Editing a minibinder against an RNA polymerase sigma-70 region 2 domain

The target is an RNA polymerase sigma-70 region 2 domain-containing protein from unclassified Candidatus Riflebacteria.

Target sequence: MLKIDRQLVKNFERGEAKAASMLFEQLRRPLFAYFYRLSYDRCVAEDLLQETLLTIHSRIETYNHDFEFMPWVWAIARNKFFEFKRSQNRVVRLIPQLTRNQQQTACFSNVSDTETDLRNCLDTLSEATKEAFVLKHFQGLTFNEVADLQQIPLPTAKSRVLFALKKIREYFNRGEL

Starting binder sequence: EIKSISPPELLSAMRKNAEGSDYYLLSMLLNNVDDDDDDDDDIREQLYVFYLIFRHAVRRRRR

A model of the two together, with the target as the first chain:
Amino acid sequence: MLKIDRQLVKNFERGEAKAASMLFEQLRRPLFAYFYRLSYDRCVAEDLLQETLLTIHSRIETYNHDFEFMPWVWAIARNKFFEFKRSQNRVVRLIPQLTRNQQQTACFSNVSDTETDLRNCLDTLSEATKEAFVLKHFQGLTFNEVADLQQIPLPTAKSRVLFALKKIREYFNRGEL
Amino acid sequence: EIKSISPPELLSAMRKNAEGSDYYLLSMLLNNVDDDDDDDDDIREQLYVFYLIFRHAVRRRRR
């Protein structure tokens, strides 16, 4: 998991503009990658990134410095993503074909054929299972950290990631592509 | 066999045969295999699955 300098976070909490800029530059790539790999939509990922950074800024006074900063950031990011998914599910039920197609095509760029194949495999998984894999293997969380973030027992977090690996194994071992 | 390949050997093979965005994808996955909570069998399974992704990418390019 990404480690953020504790003094930088304290300077950010005190309202130092340079600290805010430095902090957000460190958070942009990990947060964007998390949102992009869960949505596969660059515009959605940029919007969620911005909303997350704004929420971090507005809620920094509630951050408890006895705990690691990045787990707190991931909790905010996760809440933003699943708020989006709940809103998207309501829209998909009303205009499902149009919304799905526009999100997949409008902002998609610069993705390798291999990552597209992995995306297609991951899209067969539940959102919770896909998120567990993304957190573990793209964001570098341990199984314990995934379990804490998803609010589930450790064995359940392990099962989600191992199930994703099993599906990836089956998909790529077939040679169908 | 593939399950007996060490992480450094697998990473070296991937670097020799993967380029561009495929290299970034595989490098990211491999960098995050390390987990103090994982046992050796879980680590080997992760490496094997990521090898399969790599093998698929190489086969796709050579078709």
């Amino acid at each position: 998991m990404l480690k953020i300098d504790r003094q930088l976070v304290k300077n950010f909490e005190r309202g130092e503009a340079k600290a805010a800029s430095m902090l957000f530059e460190q958070l942009r790539r990990p947060l964007f990658a998390y949102f992009y790999r869960l949505s596969y939509d660059r515009c959605v990922a940029e919007d969620l990134l911005q909303e997350t950074l704004l929420t971090i800024h507005s809620r920094i006074e509630t951050y408890n410095h006895d705990f690691e900063f990045m787990p707190w950031v991931w909790a905010i990011a996760r809440n933003k993503f699943f708020e989006f998914k709940r809103s998207q599910n309501r829209v998909v039920r009303l205009i499902p074909q149009l919304t799905r197609n526009q999100q997949q095509t409008a902002c998609f760029s610069n993705v390798s054929d291999t990552e597209t194949d992995l995306r297609n495999c991951l899209d067969t998984l539940s959102e919770a299972t896909k998120e567990a894999f993304v957190l573990k293997h793209f964001q570098g969380l341990t199984f314990n950290e995934v379990a804490d973030l998803q609010q589930i027992p450790l064995p359940t977090a392990k099962s989600r990631v191992l199930f994703a690996l099993k599906k990836i194994r089956e998909y790529f071992n077939r040679g169908e592509l | 066999e593939i399950k007996s390949i060490s992480p450094p050997e697998l990473l070296s093979a991937m670097r020799k045969n993967a380029e561009g965005s495929d290299y970034y994808l595989l490098s990211m996955l491999l960098n995050n295999v390390d987990d103090d909570d994982d046992d050796d069998d879980d680590i080997r399974e992760q490496l094997y699955v990521f090898y399969l992704i790599f093998r698929h990418a190489v086969r796709r390019r050579r078709r």

However plausible they look, all the structures and binding effects here are computed, not measured.

Round 1. Does Leu25Thr/Asp35Asn/Asp38Asn/Leu52His cost us anything in predicted binding? Yes, binding is lost. In the starting binder, loop residues Asp35 and Asp38 form salt bridges with target Lys136, while the helical Leu25 rests on target Thr114, Glu115 and Phe138, and Leu52 on Arg169 and Asn173. The variant cannot be placed reliably, so lost charge and lost nonpolar surface are both only possible causes. The starting design remains the current lead.

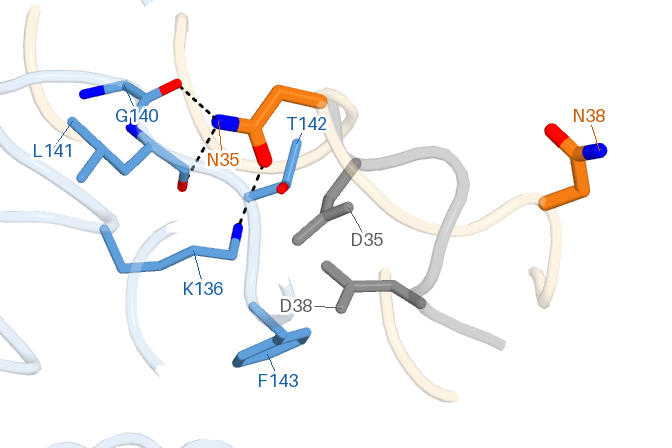
Asp35Asn and Asp38Asn near target Lys136, Thr142 and Phe143, with old side chains gray, new ones orange and target residues blue. In every panel, a dashed line is a polar contact in that particular model; some don't hold up in repeat predictions, and the text doesn't count them.

Round 2. In which direction does Glu45Gln/Val49Arg/Leu52Arg/Arg60Lys push predicted binding? Sharply downward. All four sit in the binder's third helix. In the lead, Glu45 pairs with target Arg169, Val49 and Leu52 lie against that same arginine, and Arg60 pairs with target Asp113 and Asp117. No dependable complex emerges, but removing an acid and adding two positive charges beside Arg169 plausibly causes repulsion.

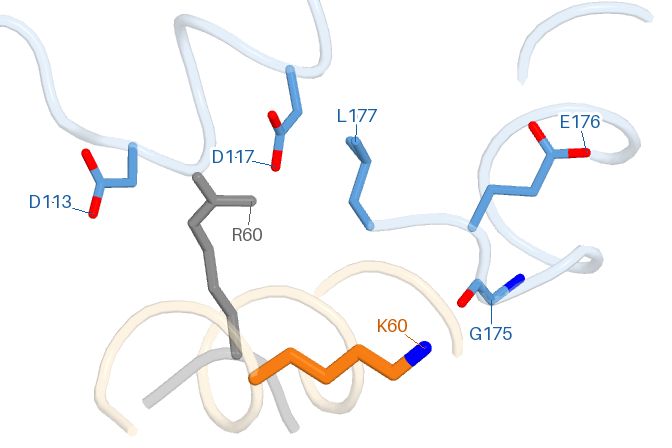
Arg60Lys near target Asp113 and Asp117, with the variant laid onto the earlier design's pose.

Round 3. Is Leu25Asn/Leu29Val/Asp38Ser/Ala57Thr expected to increase affinity? No, a decrease is expected. Leu25 and Leu29, in the binder's second helix, share target Phe138, and Leu29 also reaches Phe133 and His137. Polar asparagine and shorter valine probably cover this aromatic patch less well. Serine also removes Asp38's charge, and threonine adds bulk where Ala57 meets target Thr114. The variant's placement is too uncertain to separate these effects.

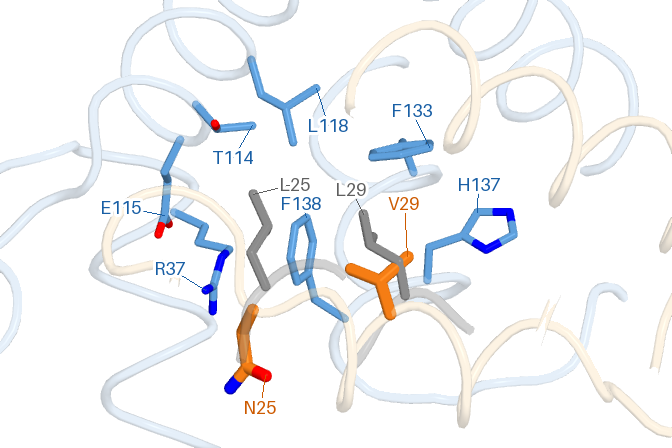
Leu25Asn and Leu29Val near target Phe133, His137 and Phe138, with the variant laid onto the earlier design's pose.

Round 4. Is Leu29Met/Asp37Lys/Tyr48Asn/Arg55Met tolerated without loss of predicted affinity? No, affinity is lost. In the lead, binder Asp37 hydrogen-bonds to target Asn144, Tyr48 leans on Arg169, and Arg55 hydrogen-bonds to Asn173. The edits at these positions change charge or remove a ring, while methionine keeps position 29 nonpolar. With no trustworthy model of the complex, none can be singled out.

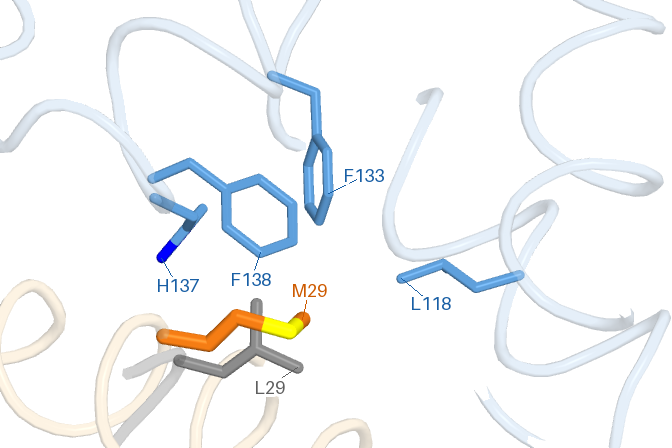
Leu29Met beside target Leu118, Phe133, His137 and Phe138.

Round 5. Does the Asp35Pro/Glu45Ala/Phe50Tyr/Ile53Ala variant lose predicted affinity? Yes, a great deal. Binder Phe50 normally sits against target Phe133, His137 and Leu165, and Ile53 against Ile168 and Phe172. A hydroxyl at one site and a shortened side chain at the other could spoil this largely hydrophobic fit. The acids facing target Lys136 and Arg169 also go, and the binding geometry is left unresolved.

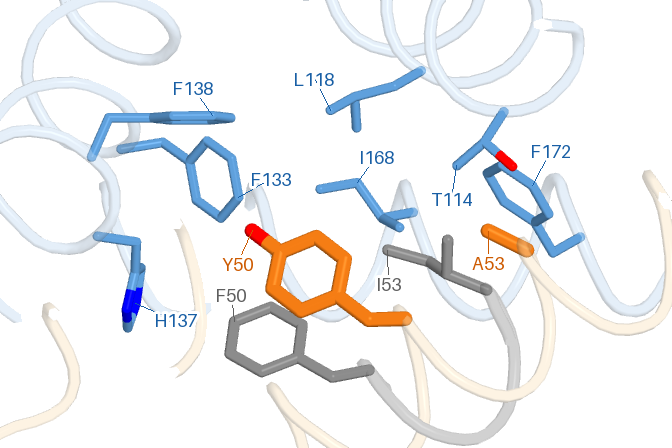
Ile53Ala and Phe50Tyr among target Phe133, His137, Ile168 and Phe172.

Round 6. Does Asp22His/His56Phe cost us any predicted binding? Yes, it weakens. Binder Asp22, in the second helix, hydrogen-bonds to target Ser112 and Thr114. His56, in the third, hydrogen-bonds to target Asp117 and touches Phe172 and Leu177. Histidine may fit poorly where a short acid meets two hydroxyl-bearing residues, and phenylalanine is bulkier than the histidine it replaces. Both explanations are tentative, since the variant finds no convincing position on the target.

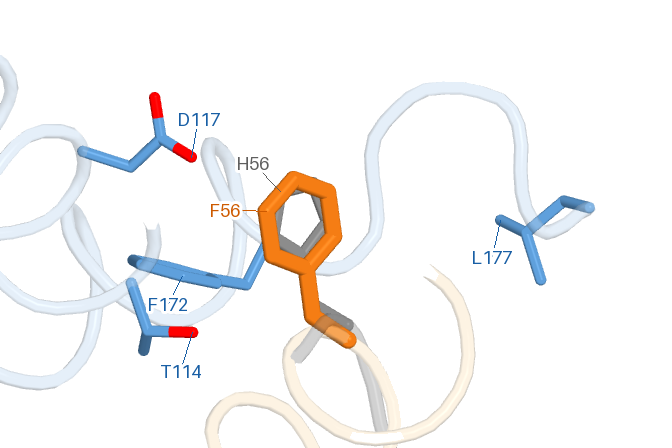
His56Phe near target Asp117, Phe172 and Leu177.

Round 7. Which way does Asp35Thr/Leu52Ala move predicted binding? Nowhere much; it stays about level. Thr35 trades the salt bridge with target Lys136 for a hydrogen bond and still touches Thr142. Ala52 only grazes target Phe172 and Asn173, giving up leucine's contact with Arg169. Neither the charge at 35 nor the bulk at 52 seems essential. The current lead is unchanged.

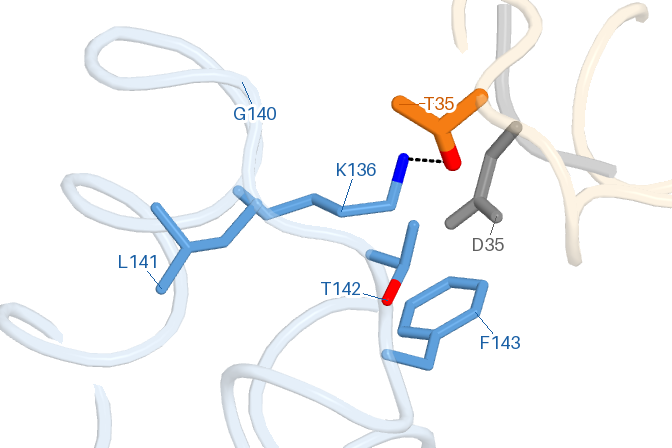
Asp35Thr beside target Lys136, Thr142 and Phe143.

Round 8. Is Asp22Tyr/Asp35Glu/Val49Tyr/His56Tyr expected to raise affinity? No, a large decrease is expected. Binder Val49 fits among target Leu165, Ile168 and Arg169, where a tyrosine ring may be too big. Tyrosines also replace the hydrogen-bonding Asp22 and His56, while Glu35 lengthens the acid facing target Lys136. Crowding is a reasonable guess, though there is no reliable structure to confirm it.

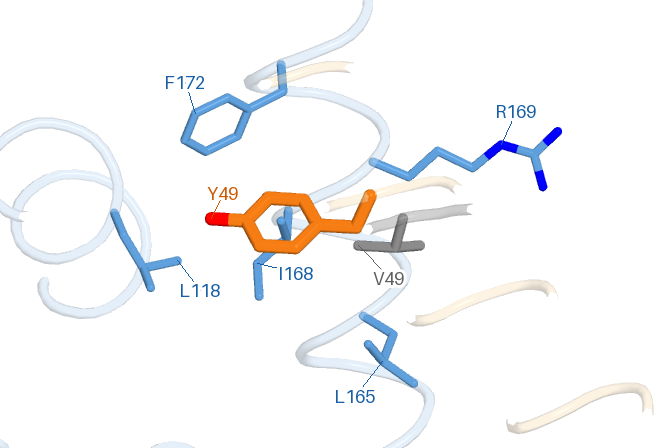
Val49Tyr near target Leu165, Ile168 and Arg169, with the variant laid onto the earlier design's pose.

Round 9. Is Met28Thr/Val49Thr tolerated without loss of predicted affinity? Yes, and affinity even improves. Thr28, in the second helix, keeps methionine's contact with target Phe138. Thr49 has nearly valine's shape, so it retains target Leu165, Ile168 and Arg169 while adding a hydrogen bond to that arginine. This bond is an attractive explanation, although the two edits are not tested apart. Both carry forward into the new lead.

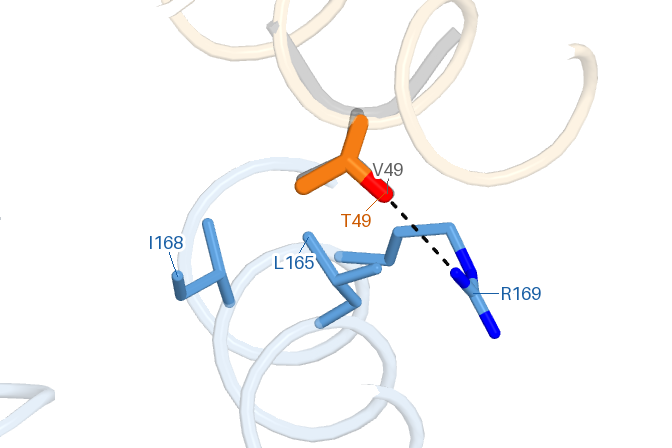
Val49Thr beside target Leu165, Ile168 and Arg169.

Round 10. Does the Glu45Leu/Leu52Ile/Ile53Leu/His56Asn variant lose predicted affinity? No, affinity is roughly preserved. Leu53 covers target Ile168 and Phe172 as isoleucine does, and Ile52 adds Phe172 to its contacts. Leu45 gives up the salt bridge with target Arg169, and Asn56 gives up the hydrogen bond to Asp117 while staying against Phe172. Those two polar links look dispensable, unless the other edits compensate. The lead stays as it is.

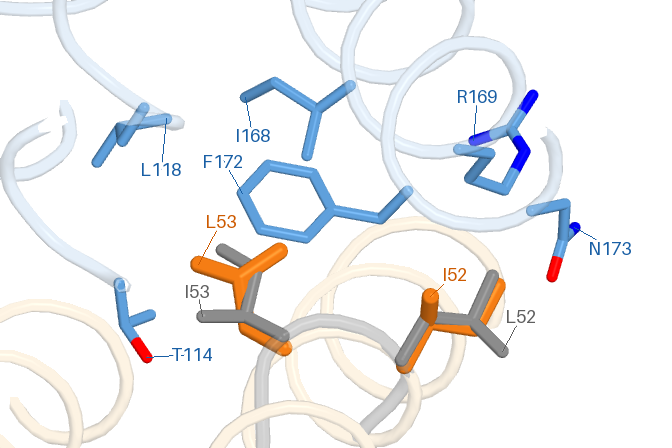
Ile53Leu and Leu52Ile near target Ile168, Arg169, Phe172 and Asn173.

Round 11. Does Ser21Lys/Asp35Thr/Asp37Lys/Asp42Glu cost us anything in predicted binding? No, it gains binding. In the second helix, Ser21 hardly reaches the target, whereas Lys21 hydrogen-bonds to the backbone of target Ser109 and Asn110. In the third, the longer Glu42 keeps the salt bridge with target Lys158 and also rests against it and Phe143. These gains may outweigh the hydrogen bonds to target Thr142, Phe143 and Asn144 that Lys37 forfeits. Position 35 makes no lasting contact before or after. All four edits join the current lead.

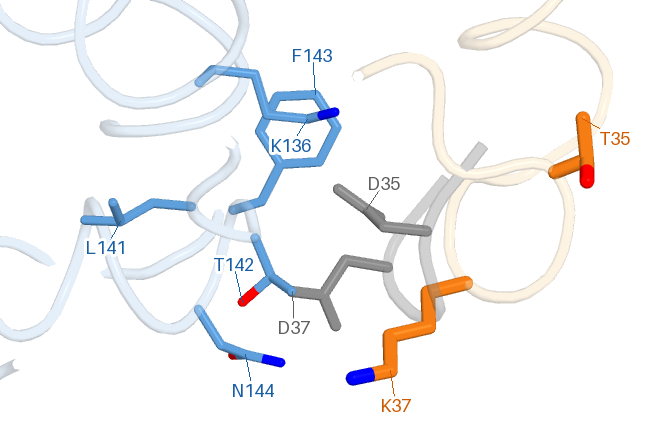
Asp37Lys and Asp35Thr near target Lys136, Thr142, Phe143 and Asn144.

Round 12. In which direction does Glu45Tyr/Phe50Ser push predicted binding? Steeply downward. Serine removes the ring that lies against target Phe133, His137 and Leu165, and tyrosine replaces the acid beside target Leu162 and Arg169. The variant cannot be positioned with confidence. Since round 10 tolerates losing that acid, the missing Phe50 ring is a strong suspect, though tyrosine's bulk may contribute.

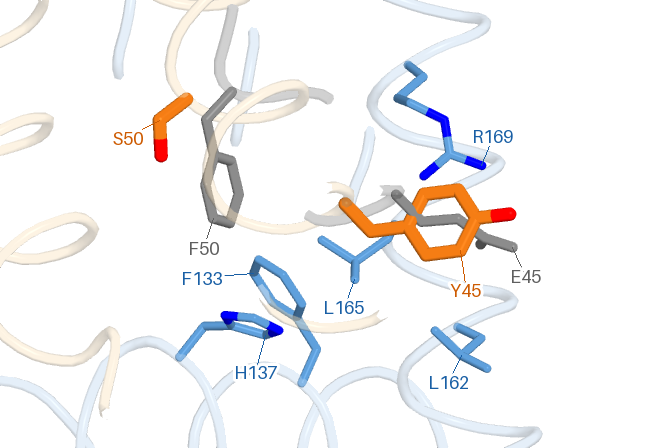
Glu45Tyr and Phe50Ser near target Phe133, His137, Leu162, Leu165 and Arg169.

Round 13. Is Lys21Ala/Asp34Leu expected to increase affinity? No, a decrease is expected. Ala21 loses lysine's hydrogen bonds to target Ser109 and Asn110 and merely brushes Ser112. In the binder's loop, Asp34 only skims target Lys136 and Thr142, and Leu34 finds no steady partner. Binder Asp38 also leaves target Phe143, while Asp36 gains a salt bridge with Lys136. Either reduced contact at 21 or a rearranged loop could be responsible.

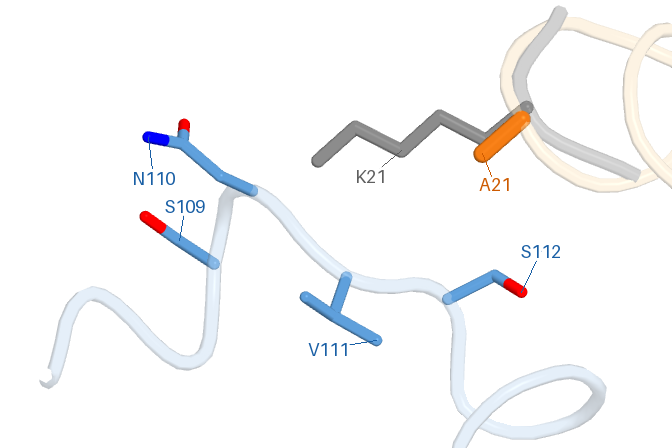
Lys21Ala beside target Ser109, Asn110, Val111 and Ser112.

Round 14. Is Lys21Leu/Asp22Glu/Leu52Phe/Ala57Asp tolerated without loss of predicted affinity? No, much affinity is lost. Leu21 touches only target Ser112, and Glu22 loses both of aspartate's hydrogen bonds, suggesting that length matters there. Asp57 hydrogen-bonds to target Thr114 but brings negative charge toward an acidic stretch, and binder Arg60 loses its salt bridge with Asp117. Phe52 adds contact with target Asn173. The disturbance around Thr114 seems the likelier problem.

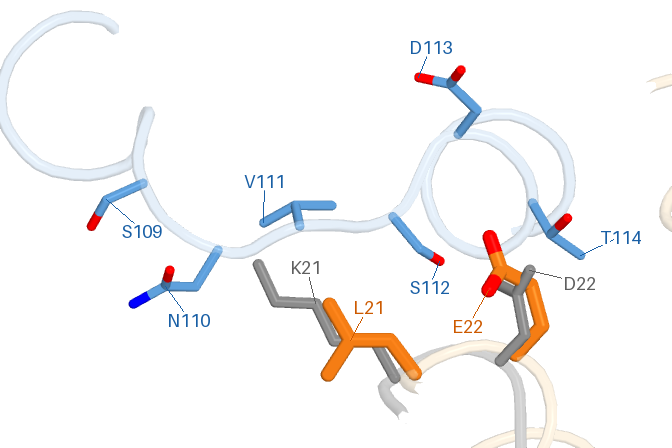
Lys21Leu and Asp22Glu near target Ser109, Asn110, Ser112 and Thr114.

Round 15. Does the Lys21Pro/Val33Ile variant lose predicted affinity? No, it holds about steady. Pro21 rests on target Ser112 without lysine's hydrogen bonds, and Ile33, in the loop, has the same faint contact with target His137 as valine. Lost Lys21 bonds alone therefore seem unable to explain rounds 13 and 14. Proline may suit the start of a helix, but the contacts do not settle this. The lead keeps Lys21 and Val33.

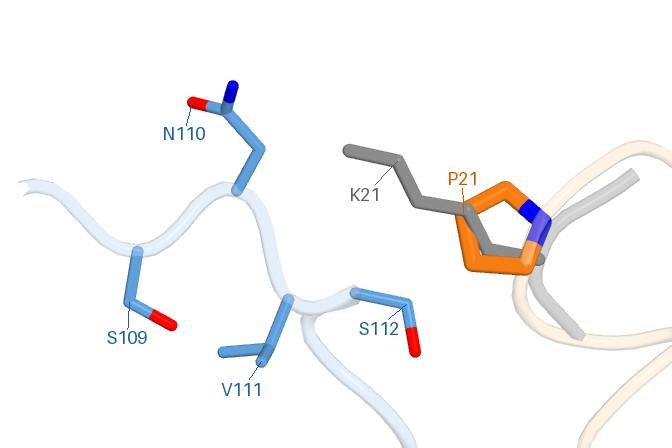
Lys21Pro beside target Ser109, Asn110, Val111 and Ser112.

Round 16. Does Leu25Phe/Glu45Phe cost us any predicted binding? Yes, binding drops. Phe25 meets the same target residues as leucine: Thr114, Glu115, Leu118 and Phe138. Phe45 lies against target Leu162, Leu165 and Arg169 with no salt bridge. Elsewhere, binder Lys21, Asn32 and Thr49 lose hydrogen bonds to target Asn110, Lys136 and Arg169, respectively. The larger rings may nudge the binder out of its preferred seat.

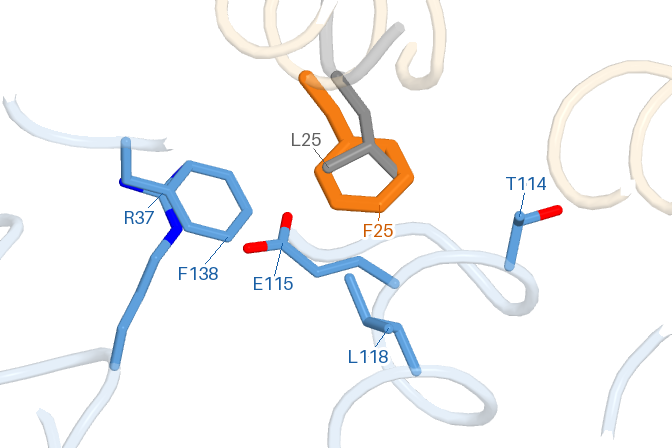
Leu25Phe among target Thr114, Glu115, Leu118 and Phe138.

Round 17. Which way does Leu29Ser/Asn32His/Asp34Gly/Glu45Ala move predicted binding? Far downward. Ser29 loses target Phe133 and scarcely reaches His137 and Phe138. His32, at the end of the second helix, touches more residues than asparagine but loses its hydrogen bonds to target Lys136 and His137. Gly34 makes no steady contact, Ala45 gives up the salt bridge with target Arg169, and binder Asp38 loses its own with Lys136. Weaker anchoring on the aromatic patch is a likely contributor.

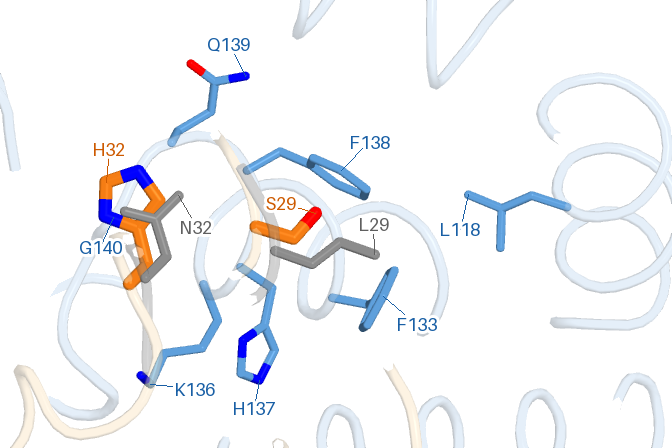
Asn32His and Leu29Ser near target Phe133, Lys136, His137 and Phe138.

Round 18. Is Leu29Met/His56Glu expected to increase affinity? Yes, an increase is expected. The longer, flexible Met29 keeps target Phe133, His137 and Phe138 and also reaches Leu118, perhaps filling the patch better. Glu56 stays against target Phe172 but loses the hydrogen bond to Asp117, so its contacts suggest no benefit. Leu29Met also appears in round 4, where its companions or the earlier background may account for the loss. Both edits enter the current lead.

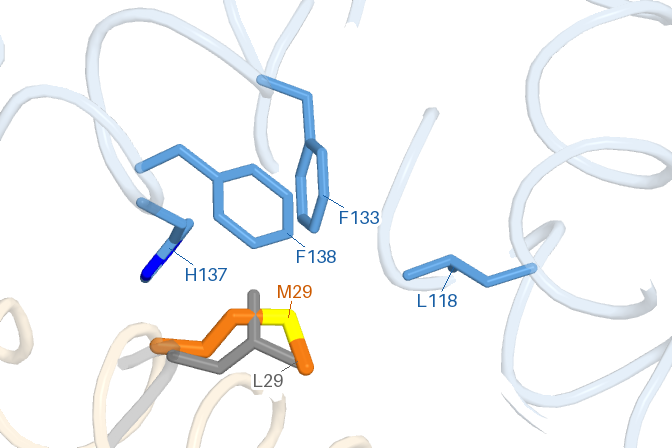
Leu29Met among target Leu118, Phe133, His137 and Phe138.

Round 19. Is Leu30Val/Glu45Ala tolerated without loss of predicted affinity? Yes, and affinity improves. Binder position 30, in the second helix, has no steady target contact with either residue. Ala45 drops the salt bridge with target Arg169 and only grazes it and Leu162. The contacts do not explain the gain, though alanine's preference for helices might help. Glu45Ala alone thus seems unlikely to explain rounds 5 and 17. Both edits are kept.

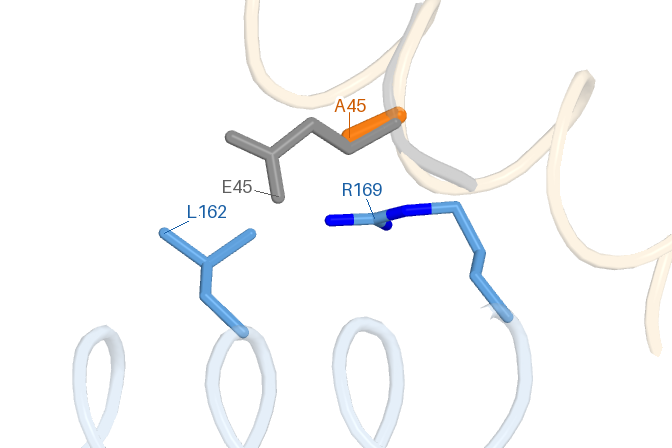
Glu45Ala near target Leu162 and Arg169.

The best design overall is the one from round 19. It carries Ser21Lys/Met28Thr/Leu29Met/Leu30Val/Asp35Thr/Asp37Lys/Asp42Glu/Glu45Ala/Val49Thr/His56Glu, has a confidently modelled interface, and is predicted to bind far better than the start.

Final binder sequence: EIKSISPPELLSAMRKNAEGKDYYLLSTMVNNVDTDKDDDDEIRAQLYTFYLIFREAVRRRRR

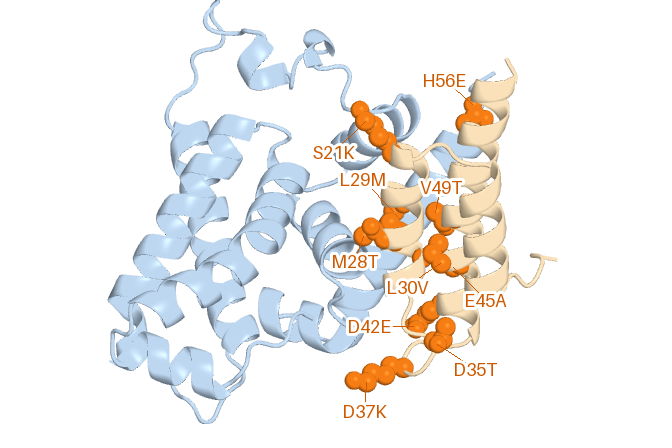
The whole final complex, with the target pale blue, the binder pale orange and the side chains that differ from the start as orange spheres.

What does this target want from a binder? Because edits come in groups, each preference is an inference, but the predictions favor a nonpolar core on two helices. Binder Leu25 and Met29 cover the patch around target Leu118 and Phe138, Phe50 meets Phe133, His137 and Leu165, and isoleucine or leucine at 53 meets Ile168 and Phe172. Position 49 suits a small branched residue, with threonine also able to hydrogen-bond to target Arg169.

Around that core, the predictions favor short, polar partners: binder Asp22 for target Ser112 and Thr114, and Asn32 for the backbone near His137. They also favor acids at 38 and 42 for target Lys136 and Lys158, Arg60 for Asp117, and a small Ala57 against Thr114. Binder positions 21, 35, 45, 52 and 56 allow some variation, and the salt bridges from 35 and 45 appear optional.

The predictions argue against shrinking the core or making positions 25, 29 or 50 polar, and against crowding target Arg169 with positive charge. They also disfavor replacing Asp22, or putting phenylalanine or tyrosine at binder positions 25, 45, 49 or 56.